# Mutations in a minibinder against Nup98-Nup96

The target is the peptidase S59 domain of rat nuclear pore complex protein Nup98-Nup96.

Target sequence: KVGYYTIPSMDDLAKITNEKGECIVSDFTIGRKGYGSIYFEGDVNLTNLNLDDIVHIRRKEVIVYVDDNQKPPVGEGLNRKAEVTLDGVWPTDKTSRCLIKSPDRLADINYEGRLEAVSRKQGAQFKEYRPETGSWVFKVSHF

Starting binder sequence: QSRKEEYREIRRRFEELEREADRLAEDFRSGRISRRRAKRLLRRIYREVRSLNRGRLFNRQPPDFDMEPEEAEAFYAYHGIKNKIAELSLELNQ

A model of the two together, with the target as the first chain:
């Protein structure tokens, strides 16, 4: 998929995959340049996972497992603890229809506090907001 | 108009399912039901959650900031029962 990347790279993942097709990776990241990334601390079993079908990273949005019928039990596959970063997250000035990117203006409206509240309402743990890149970071226990 | 009421009904059902899960957890922890029976009941609750979620894409994280209030409340109620199911699933699989 265009703009998507992994750490370790897909080539490195192929080297880690054993003769039985098993692929267990430590500290796996999957991301989309300019949109965000998802970091999975610890050992992740990627065996037979179709990452293109499972992970979708868009502006202000991440979807892991589109179809609940295909979502594994908590702790399996990618349905586990993760740290999500979403880039380019800025509010829109309703009058000008332009993005509000100025750190002073973002502070005036307490945008970081709004993002923390949204994170908390979903049961996620807010970690940080970096106004320079519009980066919203939060941790989830599962998807 | 009818969309708003649909979301309110879905929100109420998710909240009811969360209360059912709480009762299930209490029954299991008190020994009134077995682990096997608790797992079966939890699967039924999860199946209904999946049915209500179908076609509404409540799986997104984080929520769309442009959501109408009724949709946002249904979205948050979904996450409440989803998180409860995950907690109980881990407990029941120990």
């Amino acid at each position: 998929k265009v703009g998507y990347y992994t750490i370790p790279s897909m080539d490195d993942l192929a080297k880690i995959t054993n003769e039985k097709g098993e692929c267990i990776v430590s500290d796996f990241t999957i991301g989309r340049k300019g949109y965000g990334s998802i970091y999975f601390e610890g050992d992740v079993n990627l065996t037979n996972l179709n990452l293109d079908d499972i992970v979708h990273i868009r502006r202000k949005e991440v979807i892991v497992y589109v179809d609940d019928n295909q979502k594994p039990p908590v702790g399996e596959g990618l349905n586990r603890k993760a740290e999500v970063t979403l880039d380019g997250v800025w509010p829109t000035d309703k009058t000008s229809r332009c993005l509000i990117k100025s750190p002073d203006r973002l502070a005036d409206i307490n945008y970081e506090g709004r993002l923390e509240a949204v994170s908390r309402k979903q049961g996620a743990q807010f970690k940080e907001y970096r106004p320079e890149t519009g980066s919203w970071v939060f941790k989830v226990s599962h998807f | 108009q009818s969309r708003k009421e649909e979301y309110r009904e879905i929100r109420r059902r998710f909240e009811e399912l969360e209360r059912e899960a709480d009762r299930l957890a209490e029954d299991f922890r008190s020994g009134r039901i077995s682990r096997r029976r608790a797992k079966r009941l939890l699967r039924r609750i999860y199946r209904e959650v999946r049915s209500l979620n179908r076609g509404r894409l409540f799986n997104r994280q984080p929520p769309d900031f442009d959501m109408e209030p009724e949709e946002a409340e249904a979205f948050y109620a979904y996450h409440g029962i989803k998180n409860k199911i995950a907690e109980l699933s881990l407990e029941l699989n120990q």

All structures here are computed, so every effect on binding is a prediction rather than a measurement.

Step 1. Mutating binder asparagine 59 to isoleucine lowers predicted affinity, and the starting design remains the reference. This loop asparagine hydrogen-bonds to target Asp68 and the backbone of target Tyr65 and Val66. Isoleucine's side chain cannot make such bonds, a likely cause, though the mutant cannot be placed reliably on the target.

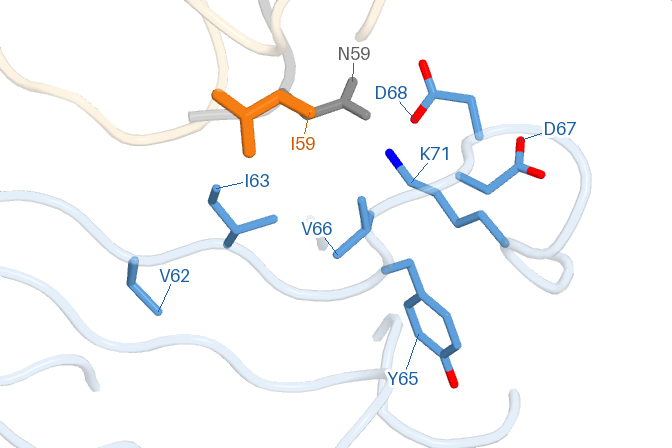
Binder asparagine 59 to isoleucine, with the old side chain gray, the new one orange and target residues, including Tyr65, Val66 and Asp68, blue. Dashes in these pictures mark polar contacts in a single prediction; the discussion ignores those that don't recur across predictions.

Step 2. Changing binder glutamine 61 to asparagine makes the modelled interaction far stronger, and this design becomes the reference. Both loop residues form a backbone-to-backbone hydrogen bond with target Val62. Nearby, binder Pro62 leaves target Leu86 and replaces binder Pro63 against target Val118. The shorter amide may let the loop settle better, but these shifts hardly explain so large a gain.

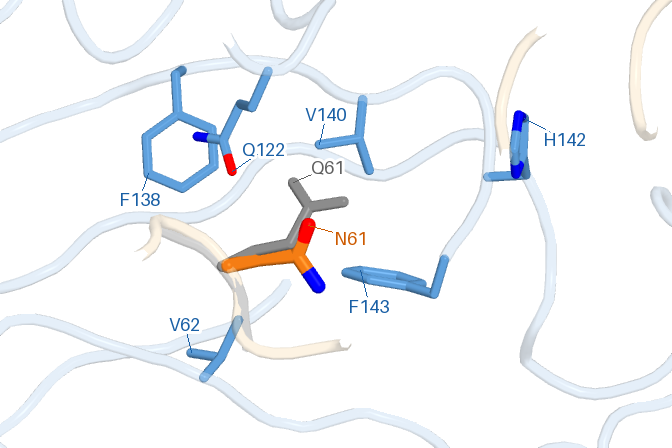
Binder glutamine 61 to asparagine, near target Val62, Gln122 and Phe138.

Step 3. With binder histidine 79 to asparagine, in helix 3, predicted affinity probably falls, so histidine stays. Either residue rests against target Gln122, but the mutant loses the hydrogen bond from binder Tyr78 to target Asp68. The smaller side chain may seat the helix differently.

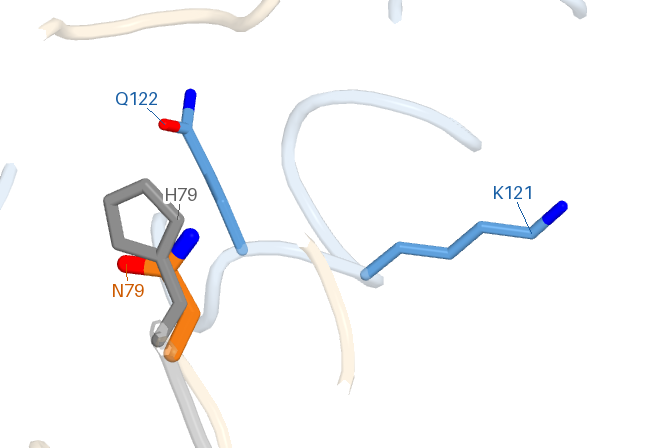
Binder histidine 79 to asparagine, beside target Lys121 and Gln122.

Step 4. Mutating binder asparagine 59 to tyrosine makes the modelled interaction far weaker, and the reference stands. Asparagine bonds to the backbone of target Tyr65 and Val66, which a bulky ring presumably cannot reproduce. The mutant's placement is too uncertain to interpret its contacts.

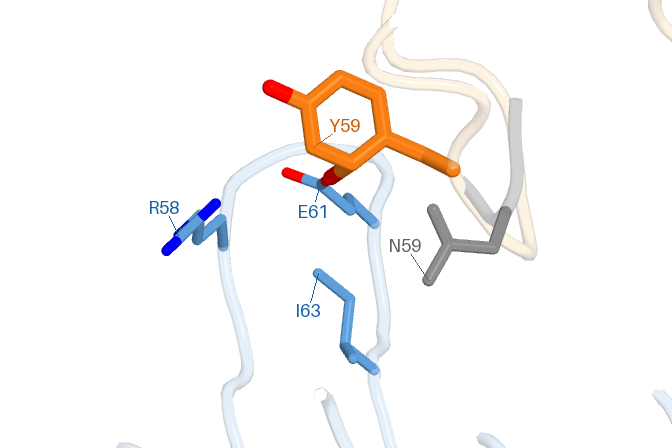
Binder asparagine 59 to tyrosine, with the old binder overlaid on the new pose near target Arg58, Glu61 and Ile63.

Step 5. Changing binder tyrosine 76 to phenylalanine, in helix 3, leaves predicted affinity about level, and tyrosine is retained. The ring still lies against target Lys121 and now also meets target Gln122, while binder Asn83 loses its bond to target His142. The hydroxyl appears dispensable.

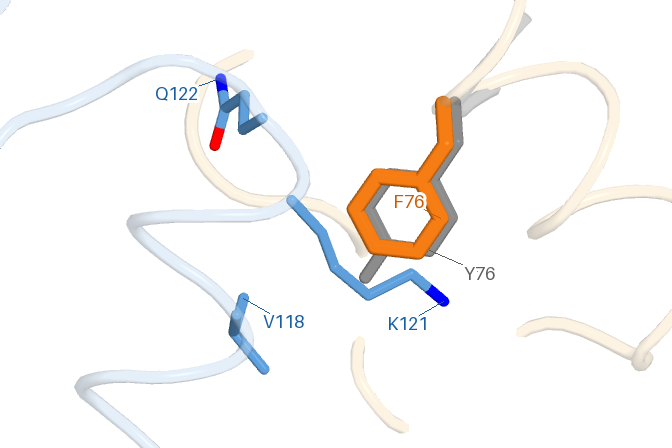
Binder tyrosine 76 to phenylalanine, near target Val118, Lys121 and Gln122.

Step 6. With binder arginine 60 to lysine, the modelled interaction gets weaker, so the loop keeps arginine. Lysine preserves the salt bridge to target Glu61 and the contact with target Ile63, but no longer packs against the glutamate. Binder Phe65 also leaves target Leu115 and Val118. Charge alone seems insufficient, and arginine's broad guanidinium group may help position the loop.

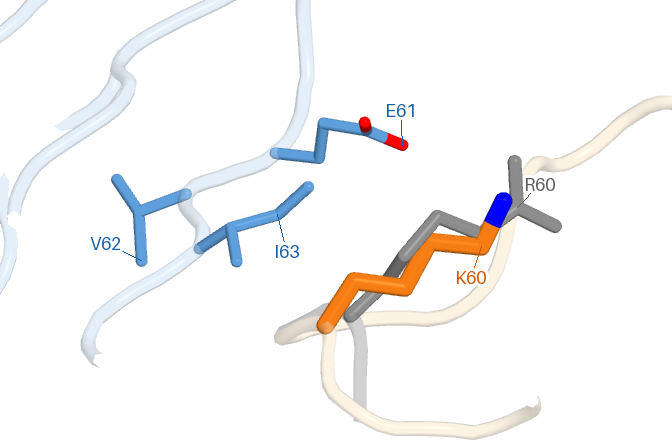
Binder arginine 60 to lysine, beside target Glu61, Val62 and Ile63.

Step 7. Mutating binder leucine 90 to tyrosine, in helix 3, leaves predicted affinity essentially unchanged and is not carried forward. Leucine touches target Val74, whereas tyrosine finds no lasting partner. That hydrophobic contact probably contributes little, although shifts elsewhere could mask its loss.

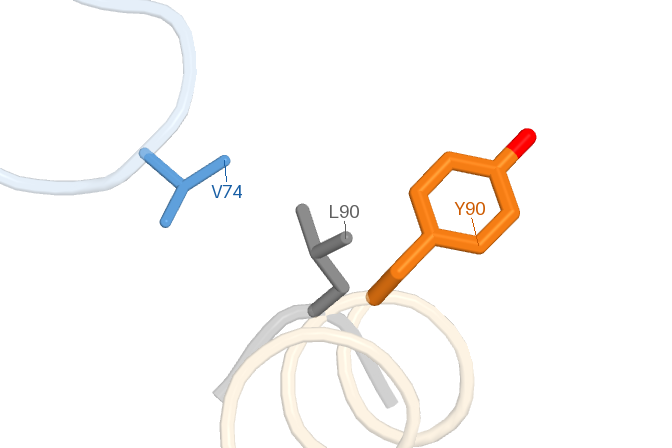
Binder leucine 90 to tyrosine, with target Val74.

Step 8. Changing binder asparagine 83 to threonine lowers predicted affinity, and the reference holds. From helix 3, asparagine hydrogen-bonds to target His142 and the backbone of target Gln122, while threonine only grazes the histidine. Its short, branched side chain apparently lacks the amide's reach.

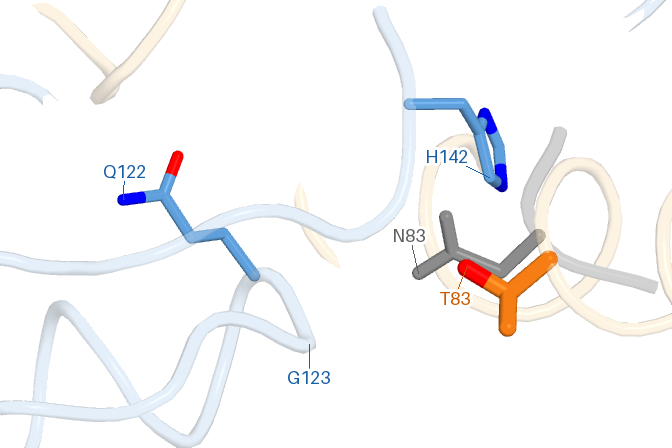
Binder asparagine 83 to threonine, near target Gln122, Gly123 and His142.

Step 9. With binder proline 62 to alanine, predicted affinity rises, and Ala62 joins Asn61 in the reference. Alanine keeps proline's contact with target Glu61, gives up target Val118 and Trp136, and hydrogen-bonds through its backbone to target Gln122. Binder Asn61 also gains a bond to that glutamine and packing against target Val62 and Phe138. Removing the proline ring may free the loop to make these contacts, outweighing losses elsewhere.

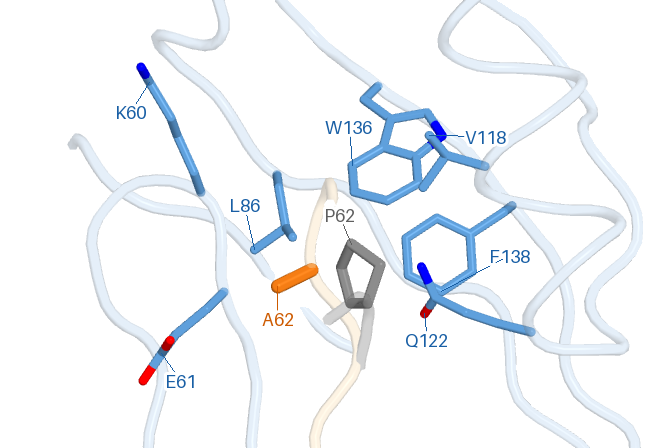
Binder proline 62 to alanine, among target Glu61, Val118, Gln122 and Trp136.

Step 10. Mutating binder asparagine 59 to tyrosine in the updated reference makes predicted affinity fall sharply, so asparagine stays. Tyrosine leans on target Ile63 in place of bonding to the backbone of target Tyr65 and Val66, and binder Arg60 loses its salt bridge to target Glu61. Together with the isoleucine result, this suggests that packing cannot replace the small amide's hydrogen bonds.

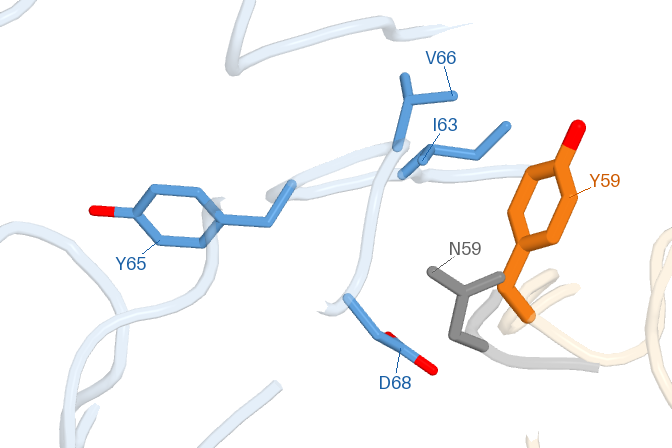
Binder asparagine 59 to tyrosine, near target Ile63, Tyr65, Val66 and Asp68.

Step 11. Changing binder proline 63 to leucine makes the modelled interaction slightly stronger, and the reference takes on Leu63. Both loop residues touch target Lys60 and Trp136, but leucine also reaches target Leu115 and forms a backbone-to-backbone hydrogen bond with target Lys60. Its backbone NH, which proline lacks, and its longer hydrophobic side chain plausibly both help.

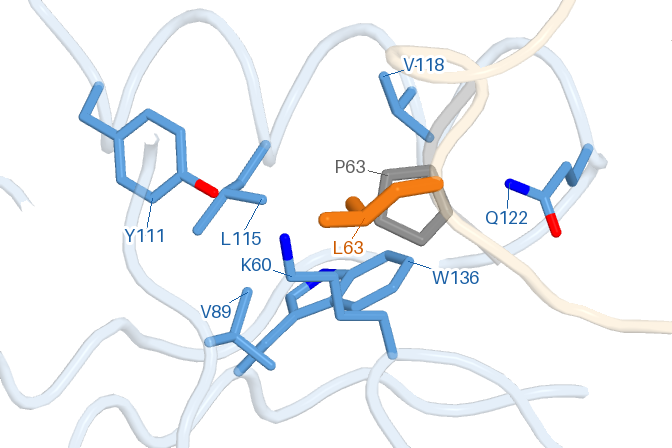
Binder proline 63 to leucine, among target Lys60, Leu115 and Trp136.

Step 12. With binder phenylalanine 75 to serine, in helix 3, predicted affinity falls, and the mutation is dropped. The ring lies against target Gln122, while serine makes no persistent contact with the target. Serine is probably too small to cover that surface.

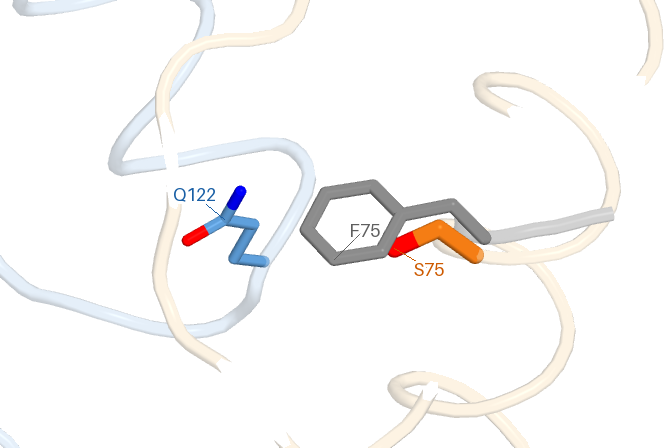
Binder phenylalanine 75 to serine, with target Gln122.

Step 13. Mutating binder histidine 79 to tyrosine greatly weakens the modelled interaction, leaving the reference as it is. Contact with target Gln122 survives, but binder Asn59 loses its bonds to the backbone of target Tyr65 and Val66. The larger ring may shift the binder enough to disturb the loop. Since asparagine also seems unfavorable at position 79, histidine's size and shape may suit it best of those tried.

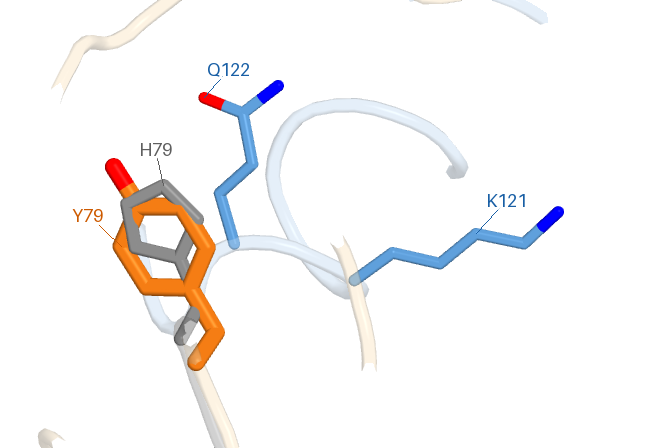
Binder histidine 79 to tyrosine, beside target Lys121 and Gln122.

Step 14. Changing binder tyrosine 76 to glutamate lowers predicted affinity, so tyrosine remains. In this reference the ring touches target Lys121 and Gln122. Glutamate touches only the lysine and forms no salt bridge, and binder Asn59 loses its bond to the backbone of target Val66. Given that phenylalanine is tolerated, aromatic packing appears more useful here than complementary charge.

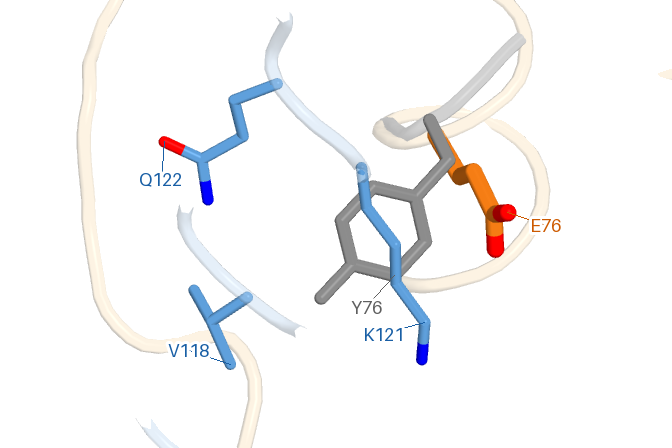
Binder tyrosine 76 to glutamate, near target Val118, Lys121 and Gln122.

Step 15. With binder leucine 63 to phenylalanine, the modelled interaction gets weaker, and leucine is kept. Phenylalanine retains leucine's backbone bond and packing partners and adds target Tyr111 and Val118. The contacts do not explain the decline, though the rigid ring may crowd the site.

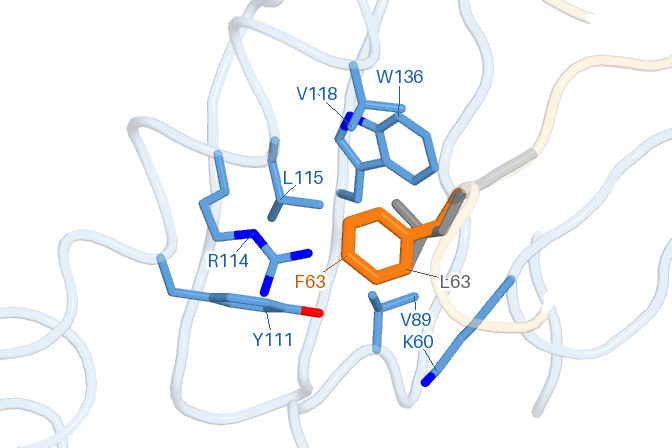
Binder leucine 63 to phenylalanine, among target Lys60, Tyr111, Leu115, Val118 and Trp136.

The best design overall combines glutamine 61 to asparagine, proline 62 to alanine and proline 63 to leucine. Its predicted affinity is far above that of the starting design, and its interface is modelled with confidence.

Final binder sequence: QSRKEEYREIRRRFEELEREADRLAEDFRSGRISRRRAKRLLRRIYREVRSLNRGRLFNRNALDFDMEPEEAEAFYAYHGIKNKIAELSLELNQ

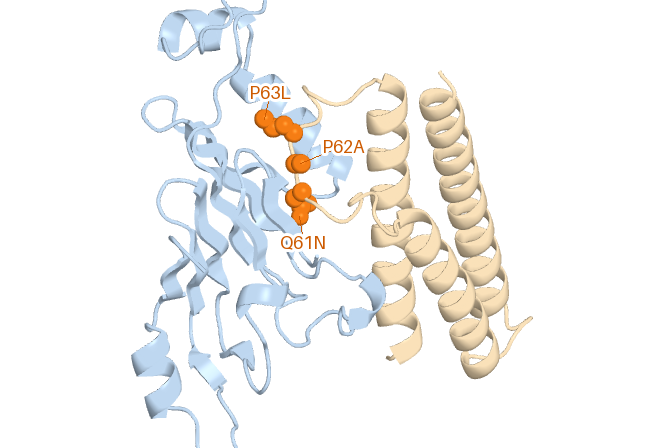
The whole final complex, with the target pale blue, the binder pale orange and side chains that differ from the start as orange spheres.

The predictions favor a binder loop that pairs its backbone with target Lys60 and Val62. Binder position 59 favors asparagine, whose amide reaches the backbone of target Tyr65 and Val66, and position 60 favors arginine opposite target Glu61. Next in the binder come a short amide at 61 and alanine at 62, both bonding to target Gln122, and then leucine at 63 against target Leu115 and Trp136.

On binder helix 3, the models favor aromatic rings at 75 and 76 and histidine at 79, gathered around target Gln122, with asparagine at 83 bonding to target His142. The hydroxyl at binder position 76 and the choice between leucine and tyrosine at 90 appear to matter little. The predictions argue most strongly against tyrosine at binder position 59 or 79 and a return to glutamine at 61. They also disfavor isoleucine at 59, lysine at 60, proline at 62, phenylalanine at 63, serine at 75, glutamate at 76 and threonine at 83.